# A minibinder for the inorganic pyrophosphatase Ppa, followed change by change

The target is the inorganic pyrophosphatase Ppa from a Spirochaetota bacterium, an enzyme that splits pyrophosphate into phosphate. The sequence used may be one domain of it.

Target sequence: MEEQIKLLNLLKENDKTAIDKYRNIHFFENHVAFVGTPKKHQYDKSKIILLSDPFSDKKIFYEFSIDAIYLVEELGTISSQDGKNALQIRIWVKKGTVALKYEPFIIE

The site poses a mixed chemical problem. The target's strand at F105, I106 and I107 offers both backbone groups and greasy side chains, and the target's I49 and F61 add more hydrophobic surface. Around them lie charges: the target's K39, K59 and K84 are positive, while its E3, E63 and E108 are negative. A binder must cover the greasy part without leaving the polar groups unsatisfied.

The starting binder is a minibinder of 79 residues.

Starting binder sequence: HIRIYNAKEAVKFAKEVLDEKNIEKYTLKQWRQIARLGGTPLGVYDDDLNDEEKEIMRRFADKAREVLAELEAEAEAAQ

This is the structural model for those sequences.
């Protein structure tokens, strides 16, 4: 949880849309949202992981470049039946942004 | 194709990669994918791993990056 909050704050510091958001009603026409729990990329500080279902044994997650994230919103904390907690955020990226999705991870 | 759905499968695969006899089993293209597995998913699986399993995954990630770096250097030198 503490690391997830630190990642949220990092993304907020990198927010590129403060002026554009308030001036451009078309922002939502040109950007797409992803929701999940932020996780640290182990060795690439320019990347962030977004985990779609933090409590599932079957992990589905996305890799984004932090520079591709235009807006981040805190959605709050979700809890599992067995008492685990995870932060939920919504990130907005420009349509056409390449995001790697893992479901499952494949070695070809 | 090798498919990894969860933390248990990731550890099992990592143990296979850490066995030196299996390094030559994979192509350069596959090693790029293996190194990506070591870097990207490790933070995803840590919540489901015990300390021994986390150490296995850390060793796997380091090994995969070392092997990939060697193979890419050899490929570049051959050009």
């Amino acid at each position: 949880m503490e690391e997830q909050i630190k990642l949220l704050n990092l993304l907020k510091e990198n927010d590129k849309t403060a002026i554009d958001k308030y001036r451009n009603i078309h922002f939502f026409e040109n950007h797409v949202a992803f929701v999940g729990t932020p996780k640290k990329h182990q060795y690439d500080k320019s990347k962030i992981i977004l985990l779609s279902d933090p409590f599932s044994d079957k992990k589905i997650f996305y890799e984004f470049s932090i520079d591709a994230i235009y807006l981040v919103e805190e959605l709050g904390t979700i809890s599992s039946q067995d008492g685990k907690n995870a932060l939920q955020i919504r990130i907005w990226v420009k349509k056409g942004t390449v995001a790697l999705k893992y479901e499952p991870f494949i070695i070809e | 194709h090798i498919r990894i759905y969860n933390a248990k499968e990731a550890v099992k695969f990592a143990k296979e990669v850490l066995d030196e006899k299996n390094i030559e089993k994979y192509t350069l293209k596959q090693w790029r994918q293996i190194a990506r597995l070591g870097g990207t998913p490790l933070g995803v699986y840590d919540d489901d791993l015990n300390d021994e399993e986390k150490e296995i995954m850390r060793r796997f990630a380091d090994k995969a990056r070392e092997v990939l770096a060697e193979l890419e250097a050899e490929a570049e030198a051959a050009q």

In its modelled complex, a short N-terminal strand paired through its backbone with the target's strand, I2 with I107 and I4 with F105. A helical segment, from Q30 to D48, covered most of the rest. Every structure and every verdict on binding here was computed; nothing was measured in a laboratory. Each variant below was compared with the incumbent, the best design up to that point.

1. The Y5F, N6Q, R65V variant, set against the incumbent, was predicted to be a weaker binder of the target. The binder's Y5 had packed on the target's K58 and P104, its N6 had come only marginally near D57, and its R65 had lain against Y43. The variant could not be placed reliably, so its new contacts are unknown. One possible factor is that phenylalanine lacks tyrosine's polar hydroxyl, in a spot beside a lysine. The incumbent stayed.

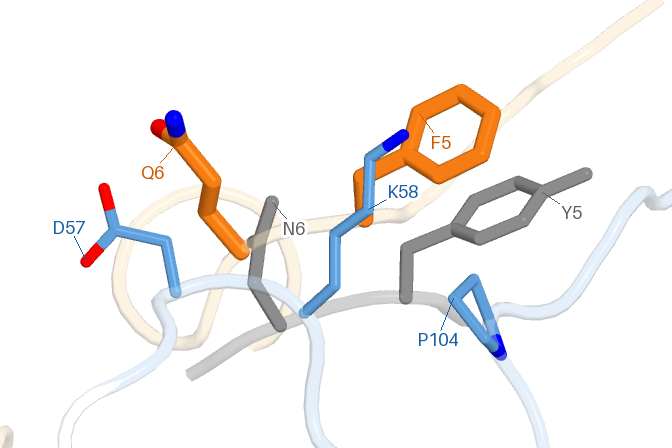
Close-up of Y5F and N6Q, with the old side chains in gray, the new ones in orange, and the target's D57, K58 and P104 in blue. Here and below, any dashes link polar atoms that lie close in one sampled model; the discussion ignores those that don't recur across predictions.

2. It was Q30R with R65N that was evaluated next, and the resulting binder was predicted to be looser than the incumbent. The binder's Q30 had packed on the target's I107 and E108, and its side chain had hydrogen-bonded to the backbone of E108. R65 had again packed on Y43. Arginine could in principle have attracted the acidic E108, but no trustworthy placement emerged to show whether it did. The result remains unexplained, and the incumbent stayed.

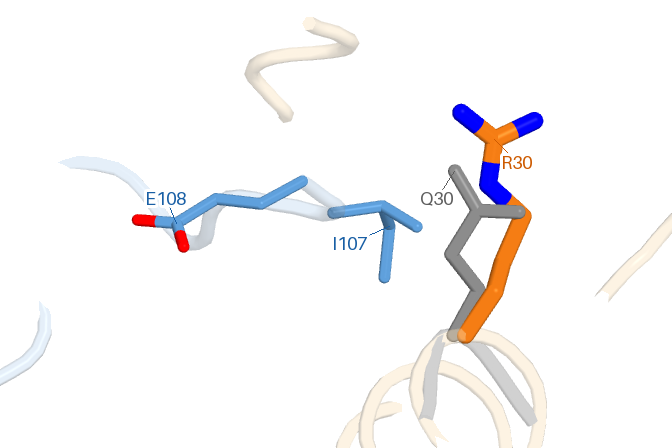
Close-up of Q30R, laid onto the earlier design's pose, beside the target's I107 and E108.

3. With Q30D and Q33Y, the binder was expected to bind less tightly. The side chains of the binder's Q30 and Q33 had both hydrogen-bonded to the backbone of the target's E108 while packing on I107. The variant's pose was too uncertain to read. Aspartate would bring negative charge towards a glutamate, which may have contributed, though the two changes cannot be separated. The incumbent stayed.

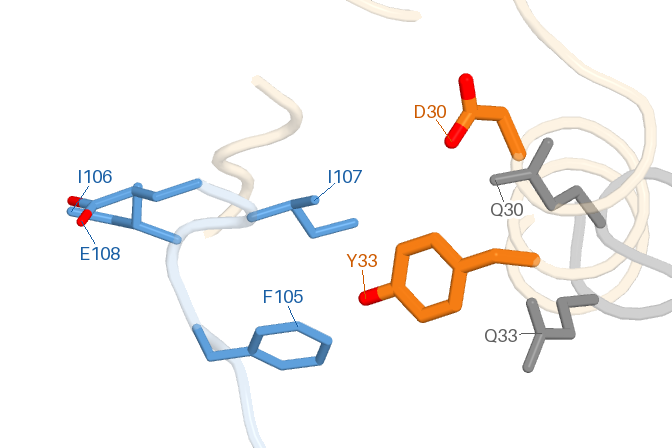
Close-up of Q33Y and Q30D near the target's F105, I106, I107 and E108.

4. The Y5W, Q30K, L37M variant, set against the incumbent, was predicted to be a weaker binder of the target. Before the changes, the binder's Y5 had packed on the target's K58 and P104, Q30 had held E108, and L37 had packed on F105. Tryptophan is bulkier than tyrosine and may have fitted poorly, but the model gave no dependable interface with which to test that. The incumbent stayed.

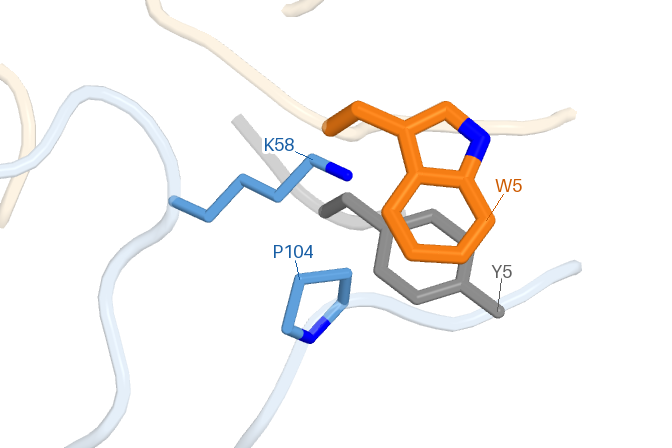
Close-up of Y5W near the target's K58 and P104.

5. It was P41M with L42K that was evaluated, and the resulting binder was predicted to be far tighter than the incumbent. The binder's P41 had packed on the target's F61 and F105; M41 kept only F105. K42 packed on the target's Q42, as L42 had. Elsewhere, the binder's T40 and Y45 gained packing on F105, while R36 lost its packing on Y102 and F105. Methionine's flexible, greasy side chain plausibly suits an aromatic neighbor, though the pair was not separated. This variant became the incumbent.

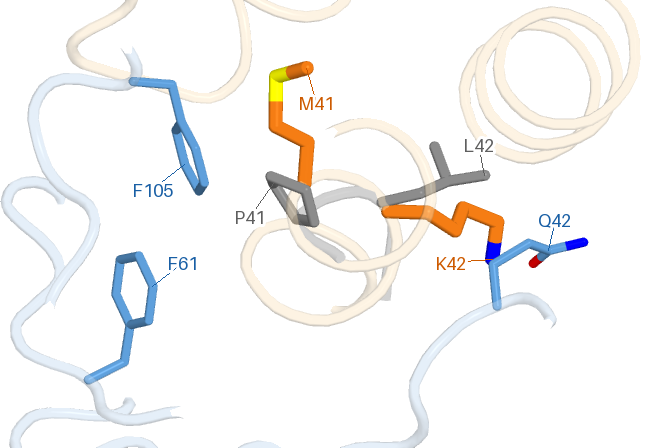
Close-up of P41M and L42K near the target's Q42, F61 and F105.

6. With F13Y and R65Y, the binder was expected to bind far less tightly. The binder's F13 had packed on the target's I107, and Y13 held no steady contact. Y65 still packed on Y43, as R65 had. The binder's Q30 also let go of I107, and T40 lost its hydrogen bond to E63. A likely contributor is the added hydroxyl at position 13, which is poorly matched to a greasy isoleucine. The design from variant 5 remained the incumbent.

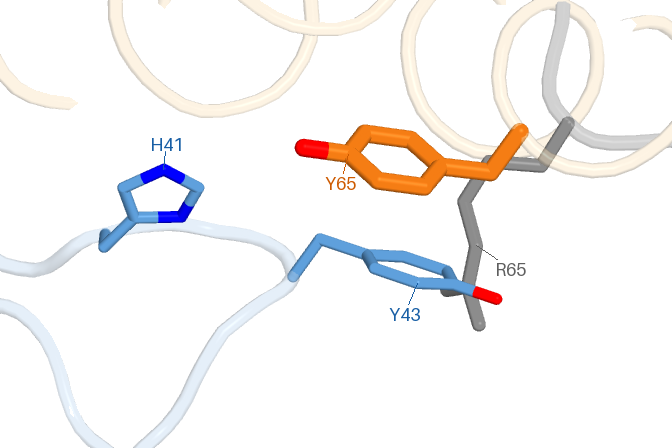
Close-up of R65Y near the target's H41 and Y43.

7. The I2V, V44A, D48E variant, set against the incumbent, was predicted to be a weaker binder of the target. The binder's V2 kept both the backbone pairing and the packing on the target's I107, and E48 kept the salt bridge with K59. The visible loss was at position 44, where valine had packed on I49, K59, F61 and F105, and alanine reached only F61 and F105. Smaller size probably cost hydrophobic contact. The incumbent stayed.

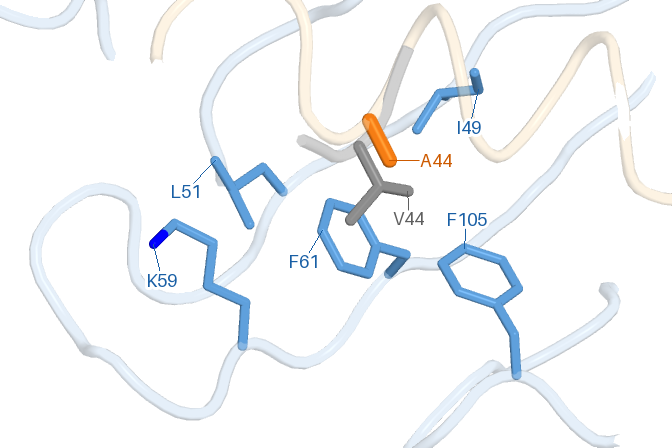
Close-up of V44A near the target's I49, L51, K59, F61 and F105.

8. It was I34V, M41F and A61G that were evaluated together, and the resulting binder was predicted to be looser than the incumbent. The binder's M41 had packed on the target's F105; F41 packed on Q42 instead. V34 still packed on I107, while G61 made only slight contact with Y43. The binder's T40 and Y45 also lost F105. Phenylalanine is more rigid than methionine, which may be why it did not take over the same contact. The incumbent stayed.

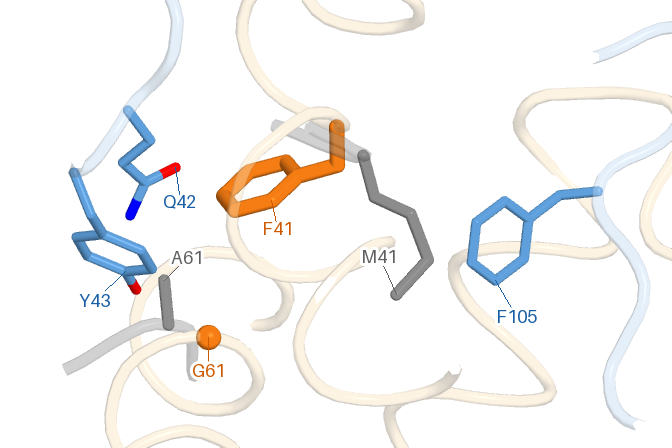
Close-up of M41F and A61G near the target's Q42, Y43 and F105.

9. With T40N and R65V, the binder was expected to bind less tightly. The binder's T40 had packed on the target's I49, F61 and F105 and hydrogen-bonded to E63. N40 kept I49 and F105 but lost F61 and E63, turning towards Q42 and Y43, where its side chain bonded to the backbone of Q42. V65 lost Y43, and the binder's G39 lost its backbone pairing with Q42. Asparagine's greater polarity may suit the greasy patch less well. The incumbent stayed.

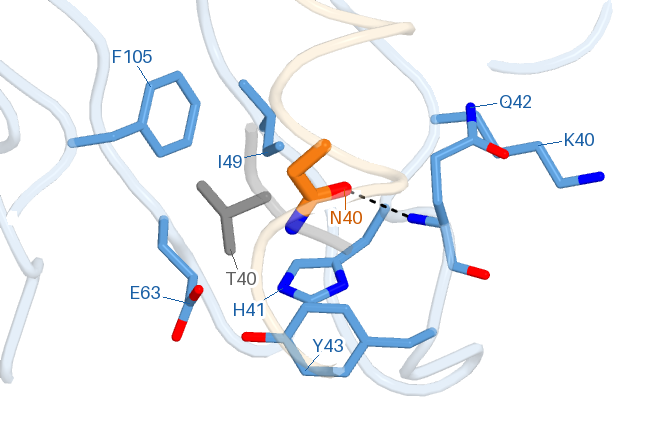
Close-up of T40N near the target's K40, H41, Q42, Y43, I49, E63 and F105.

10. The R3I, D46H, D48Q variant, set against the incumbent, was predicted to be a far weaker binder of the target. The binder's R3 had made only light contact with the target's P104, F105 and I106. D46 had sat near the like-charged E3, and D48 had formed a salt bridge with K59. Glutamine carries no charge and could not keep that bridge, a possible part of the loss. The new pose was too unsure to say more, and the incumbent stayed.

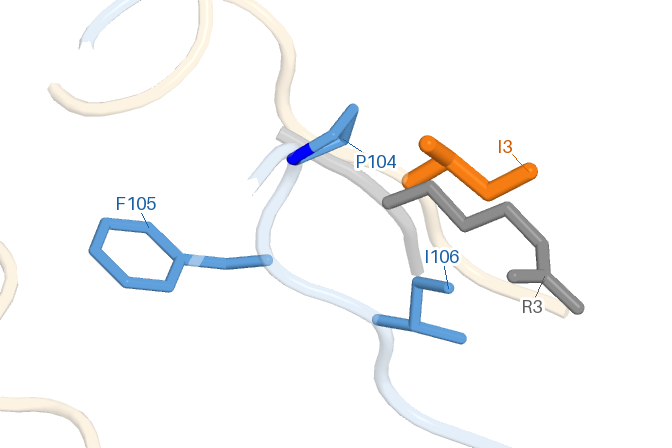
Close-up of R3I near the target's P104, F105 and I106.

11. It was G39S with E66A that was evaluated, and the resulting binder was predicted to be far looser than the incumbent. The binder's G39 had paired backbone to backbone with the target's Q42; S39 lost that pairing and packed on Y43. Position 66 had no steady contact before or after. The binder's T40 and M41 also lost F105. Glycine has no side chain, so even small serine may have crowded this spot. The incumbent stayed.

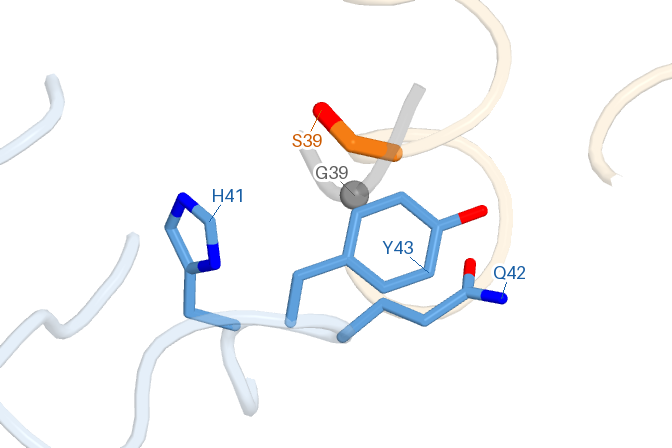
Close-up of G39S near the target's H41, Q42 and Y43.

12. With R58Q and A61M, the binder was expected to bind less tightly. The binder's R58 had been only marginally near the target's Q42, and Q58 lost even that. M61 gained contact, packing on Q42 as well as Y43, with a backbone hydrogen bond to Y43. The added contacts do not explain the poorer prediction. The incumbent stayed.

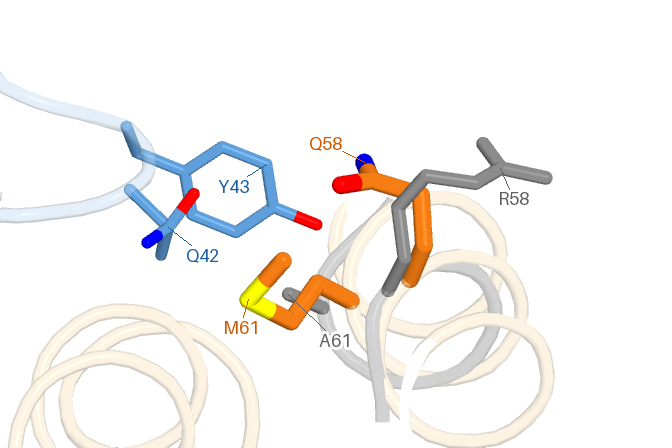
Close-up of A61M and R58Q near the target's Q42 and Y43.

13. The T40G, K42L variant, set against the incumbent, was predicted to be a far weaker binder of the target. G40 retained only faint contact with the target's I49 and F61, losing T40's packing on F105 and its hydrogen bond to E63. L42 still packed on Q42. New salt bridges from the binder's D46 to K39 and D48 to K84 did not rescue the prediction. Removing the side chain at position 40 probably left greasy surface uncovered. The incumbent stayed.

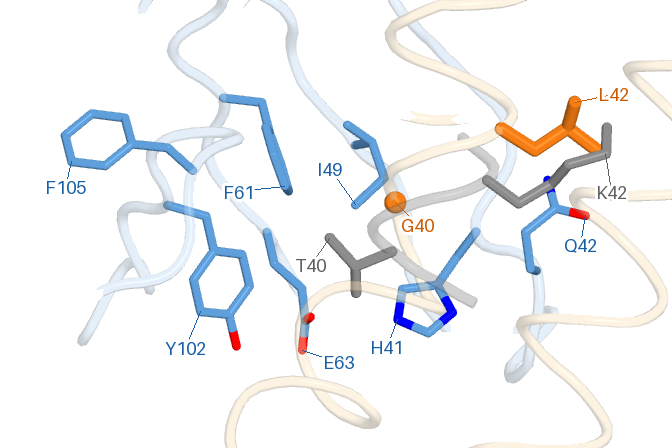
Close-up of T40G and K42L near the target's H41, Q42, I49, F61, E63, Y102 and F105.

14. It was K42A, Y45R and R65L that were evaluated together, and the resulting binder was predicted to be far looser than the incumbent. The binder's Y45 had packed on the target's K59 and F105 and hydrogen-bonded to E103. K42 had packed on Q42, and R65 on Y43. Arginine would place positive charge near K59, a plausible source of repulsion, but the modelled placement was not reliable enough to check. The incumbent stayed.

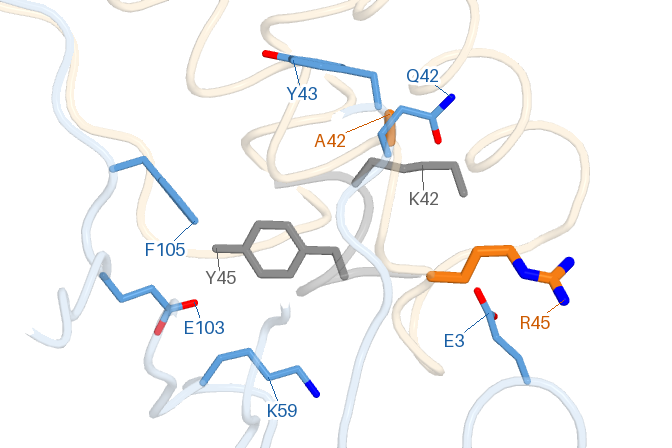
Close-up of Y45R and K42A, laid onto the earlier design's pose, near the target's E3, Q42, Y43, K59, E103 and F105.

15. With L37A and D47E, the binder was expected to bind more tightly. A37 gave up most of L37's packing on the target's Y102 and F105. E47 kept D47's salt bridge with K39 and added hydrogen bonds to Q4 and, through its own backbone, to K84. The binder's D48 also gained a salt bridge with K84. Glutamate has the same charge as aspartate on a longer side chain, which may have helped it reach more partners. The two changes were not isolated. This variant became the incumbent.

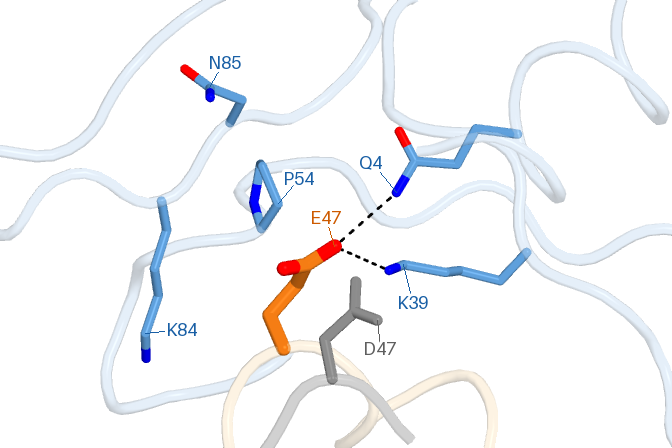
Close-up of D47E near the target's Q4, K39, P54, K84 and N85.

16. The T40L, D48L variant, set against the incumbent, was predicted to be a far weaker binder of the target. L40 packed on more of the target, touching H41, I49, F61 and Y102, where T40 had packed on I49. L48 swapped salt bridges with K59 and K84 for packing on F55 and D57. The binder's G39 lost its backbone pairing with Q42, and V44 lost F105. Leucine's extra bulk at position 40 may have disturbed its neighbors. The incumbent stayed.

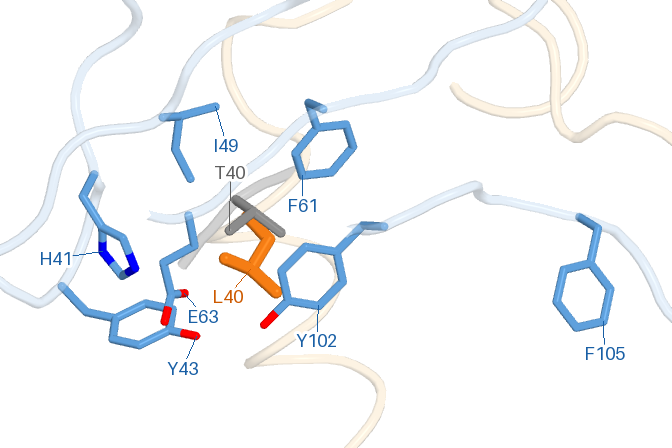
Close-up of T40L near the target's H41, Y43, I49, F61, E63, Y102 and F105.

17. It was H1G, G39E and K42L that were evaluated together, and the resulting binder was predicted to be looser than the incumbent. E39 kept the backbone pairing with the target's Q42 and added contact with H41, but its negative charge lay close to E63, a likely penalty. G1 nearly lost E108, and L42 had only light contact with Q42. The incumbent stayed.

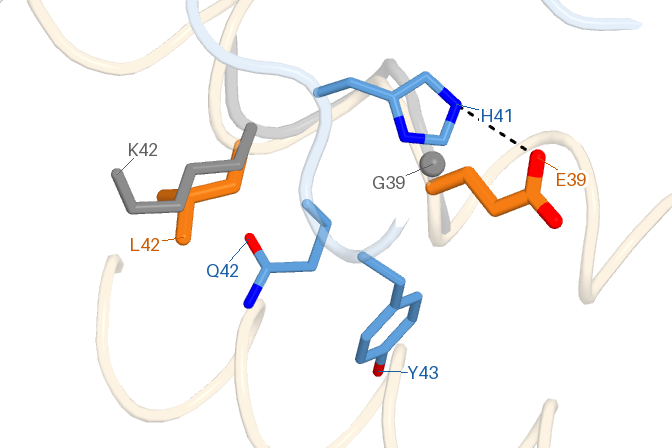
Close-up of G39E and K42L near the target's H41, Q42 and Y43.

18. With N6T, K42L and D48L, the binder was expected to bind more tightly. T6 packed on the target's D57, where N6 had held no steady contact, and L42 packed on Q42, as K42 had. L48 gave up salt bridges with K59 and K84 to pack on F55 and D57. The binder's A37 and T40 also gained packing on F105. Leucine's greasy side chain plausibly suits the aromatic F55, though no single change can take the credit. This variant became the incumbent.

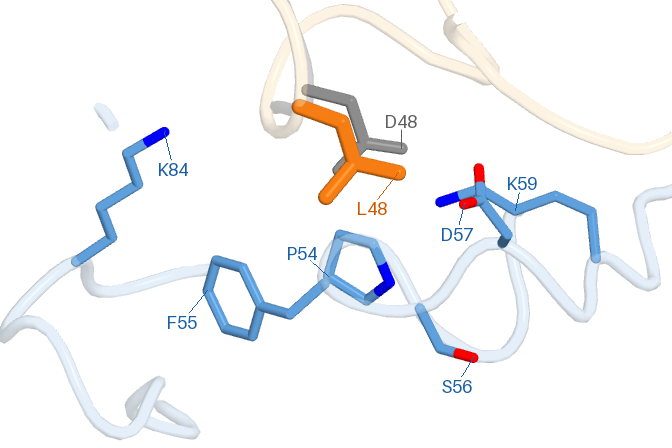
Close-up of D48L near the target's P54, F55, S56, D57, K59 and K84.

19. The I4V, Q33V, G38A variant, set against the incumbent, was predicted to be a far weaker binder of the target. V4 kept the backbone pairing with the target's F105 but lost the side-chain packing on it. V33 still packed on I107 but lost Q33's hydrogen bond to the backbone of E108. Position 38 barely changed. Valine cannot replace glutamine's hydrogen bond, a probable part of the loss. The incumbent stayed.

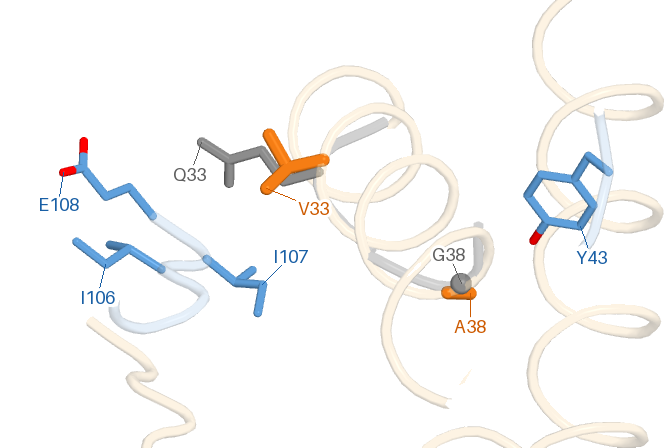
Close-up of Q33V and G38A near the target's Y43, I106, I107 and E108.

The overall best was therefore variant 18, predicted to bind far more tightly than the starting design, with a confidently modelled interface. It differs from the start by N6T, L37A, P41M, D47E and D48L; position 42 had returned to leucine.

Final binder sequence: HIRIYTAKEAVKFAKEVLDEKNIEKYTLKQWRQIARAGGTMLGVYDELLNDEEKEIMRRFADKAREVLAELEAEAEAAQ

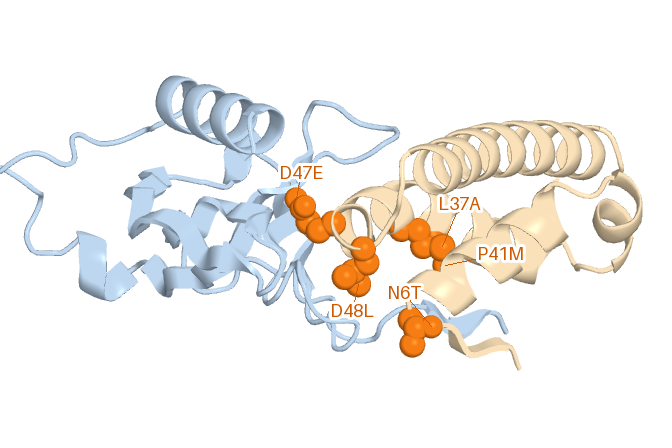
The whole final complex, with the target in pale blue, the binder in pale orange, and the side chains that differ from the start as orange spheres.

What does this target want from a binder? The predictions favor a strand whose backbone pairs with the target's F105 and I107, with isoleucine at binder positions 2 and 4. F13 and I34 add greasy cover over I107. Q30 and Q33 are best left as glutamines: every variant that replaced either was predicted to be worse, though always alongside other changes.

In the helical segment, the predictions favor a small glycine at position 39, threonine at 40, methionine at 41 and valine at 44. Asparagine, glycine and leucine at position 40 all appeared in weaker variants, so neither more polarity, nor less bulk, nor more bulk looked helpful there. Y45 suits the neighborhood of K59 and F105. Glutamate at 47 meets the positive K39.

Position 48 carries a caution. Leucine there appeared in one far weaker variant and in the final design, so its value seems to depend on its companions. Leucine at 42 had a similarly mixed record. Changes at Y5 and R65 never appeared in an improved variant, but they were never tested alone.

What the predictions advise against is negative charge beside E63 or E108, positive charge beside K59, and trimming the side chains that cover F61, F105 and I107. More contact alone was no guarantee of a better prediction, as A61M and T40L showed.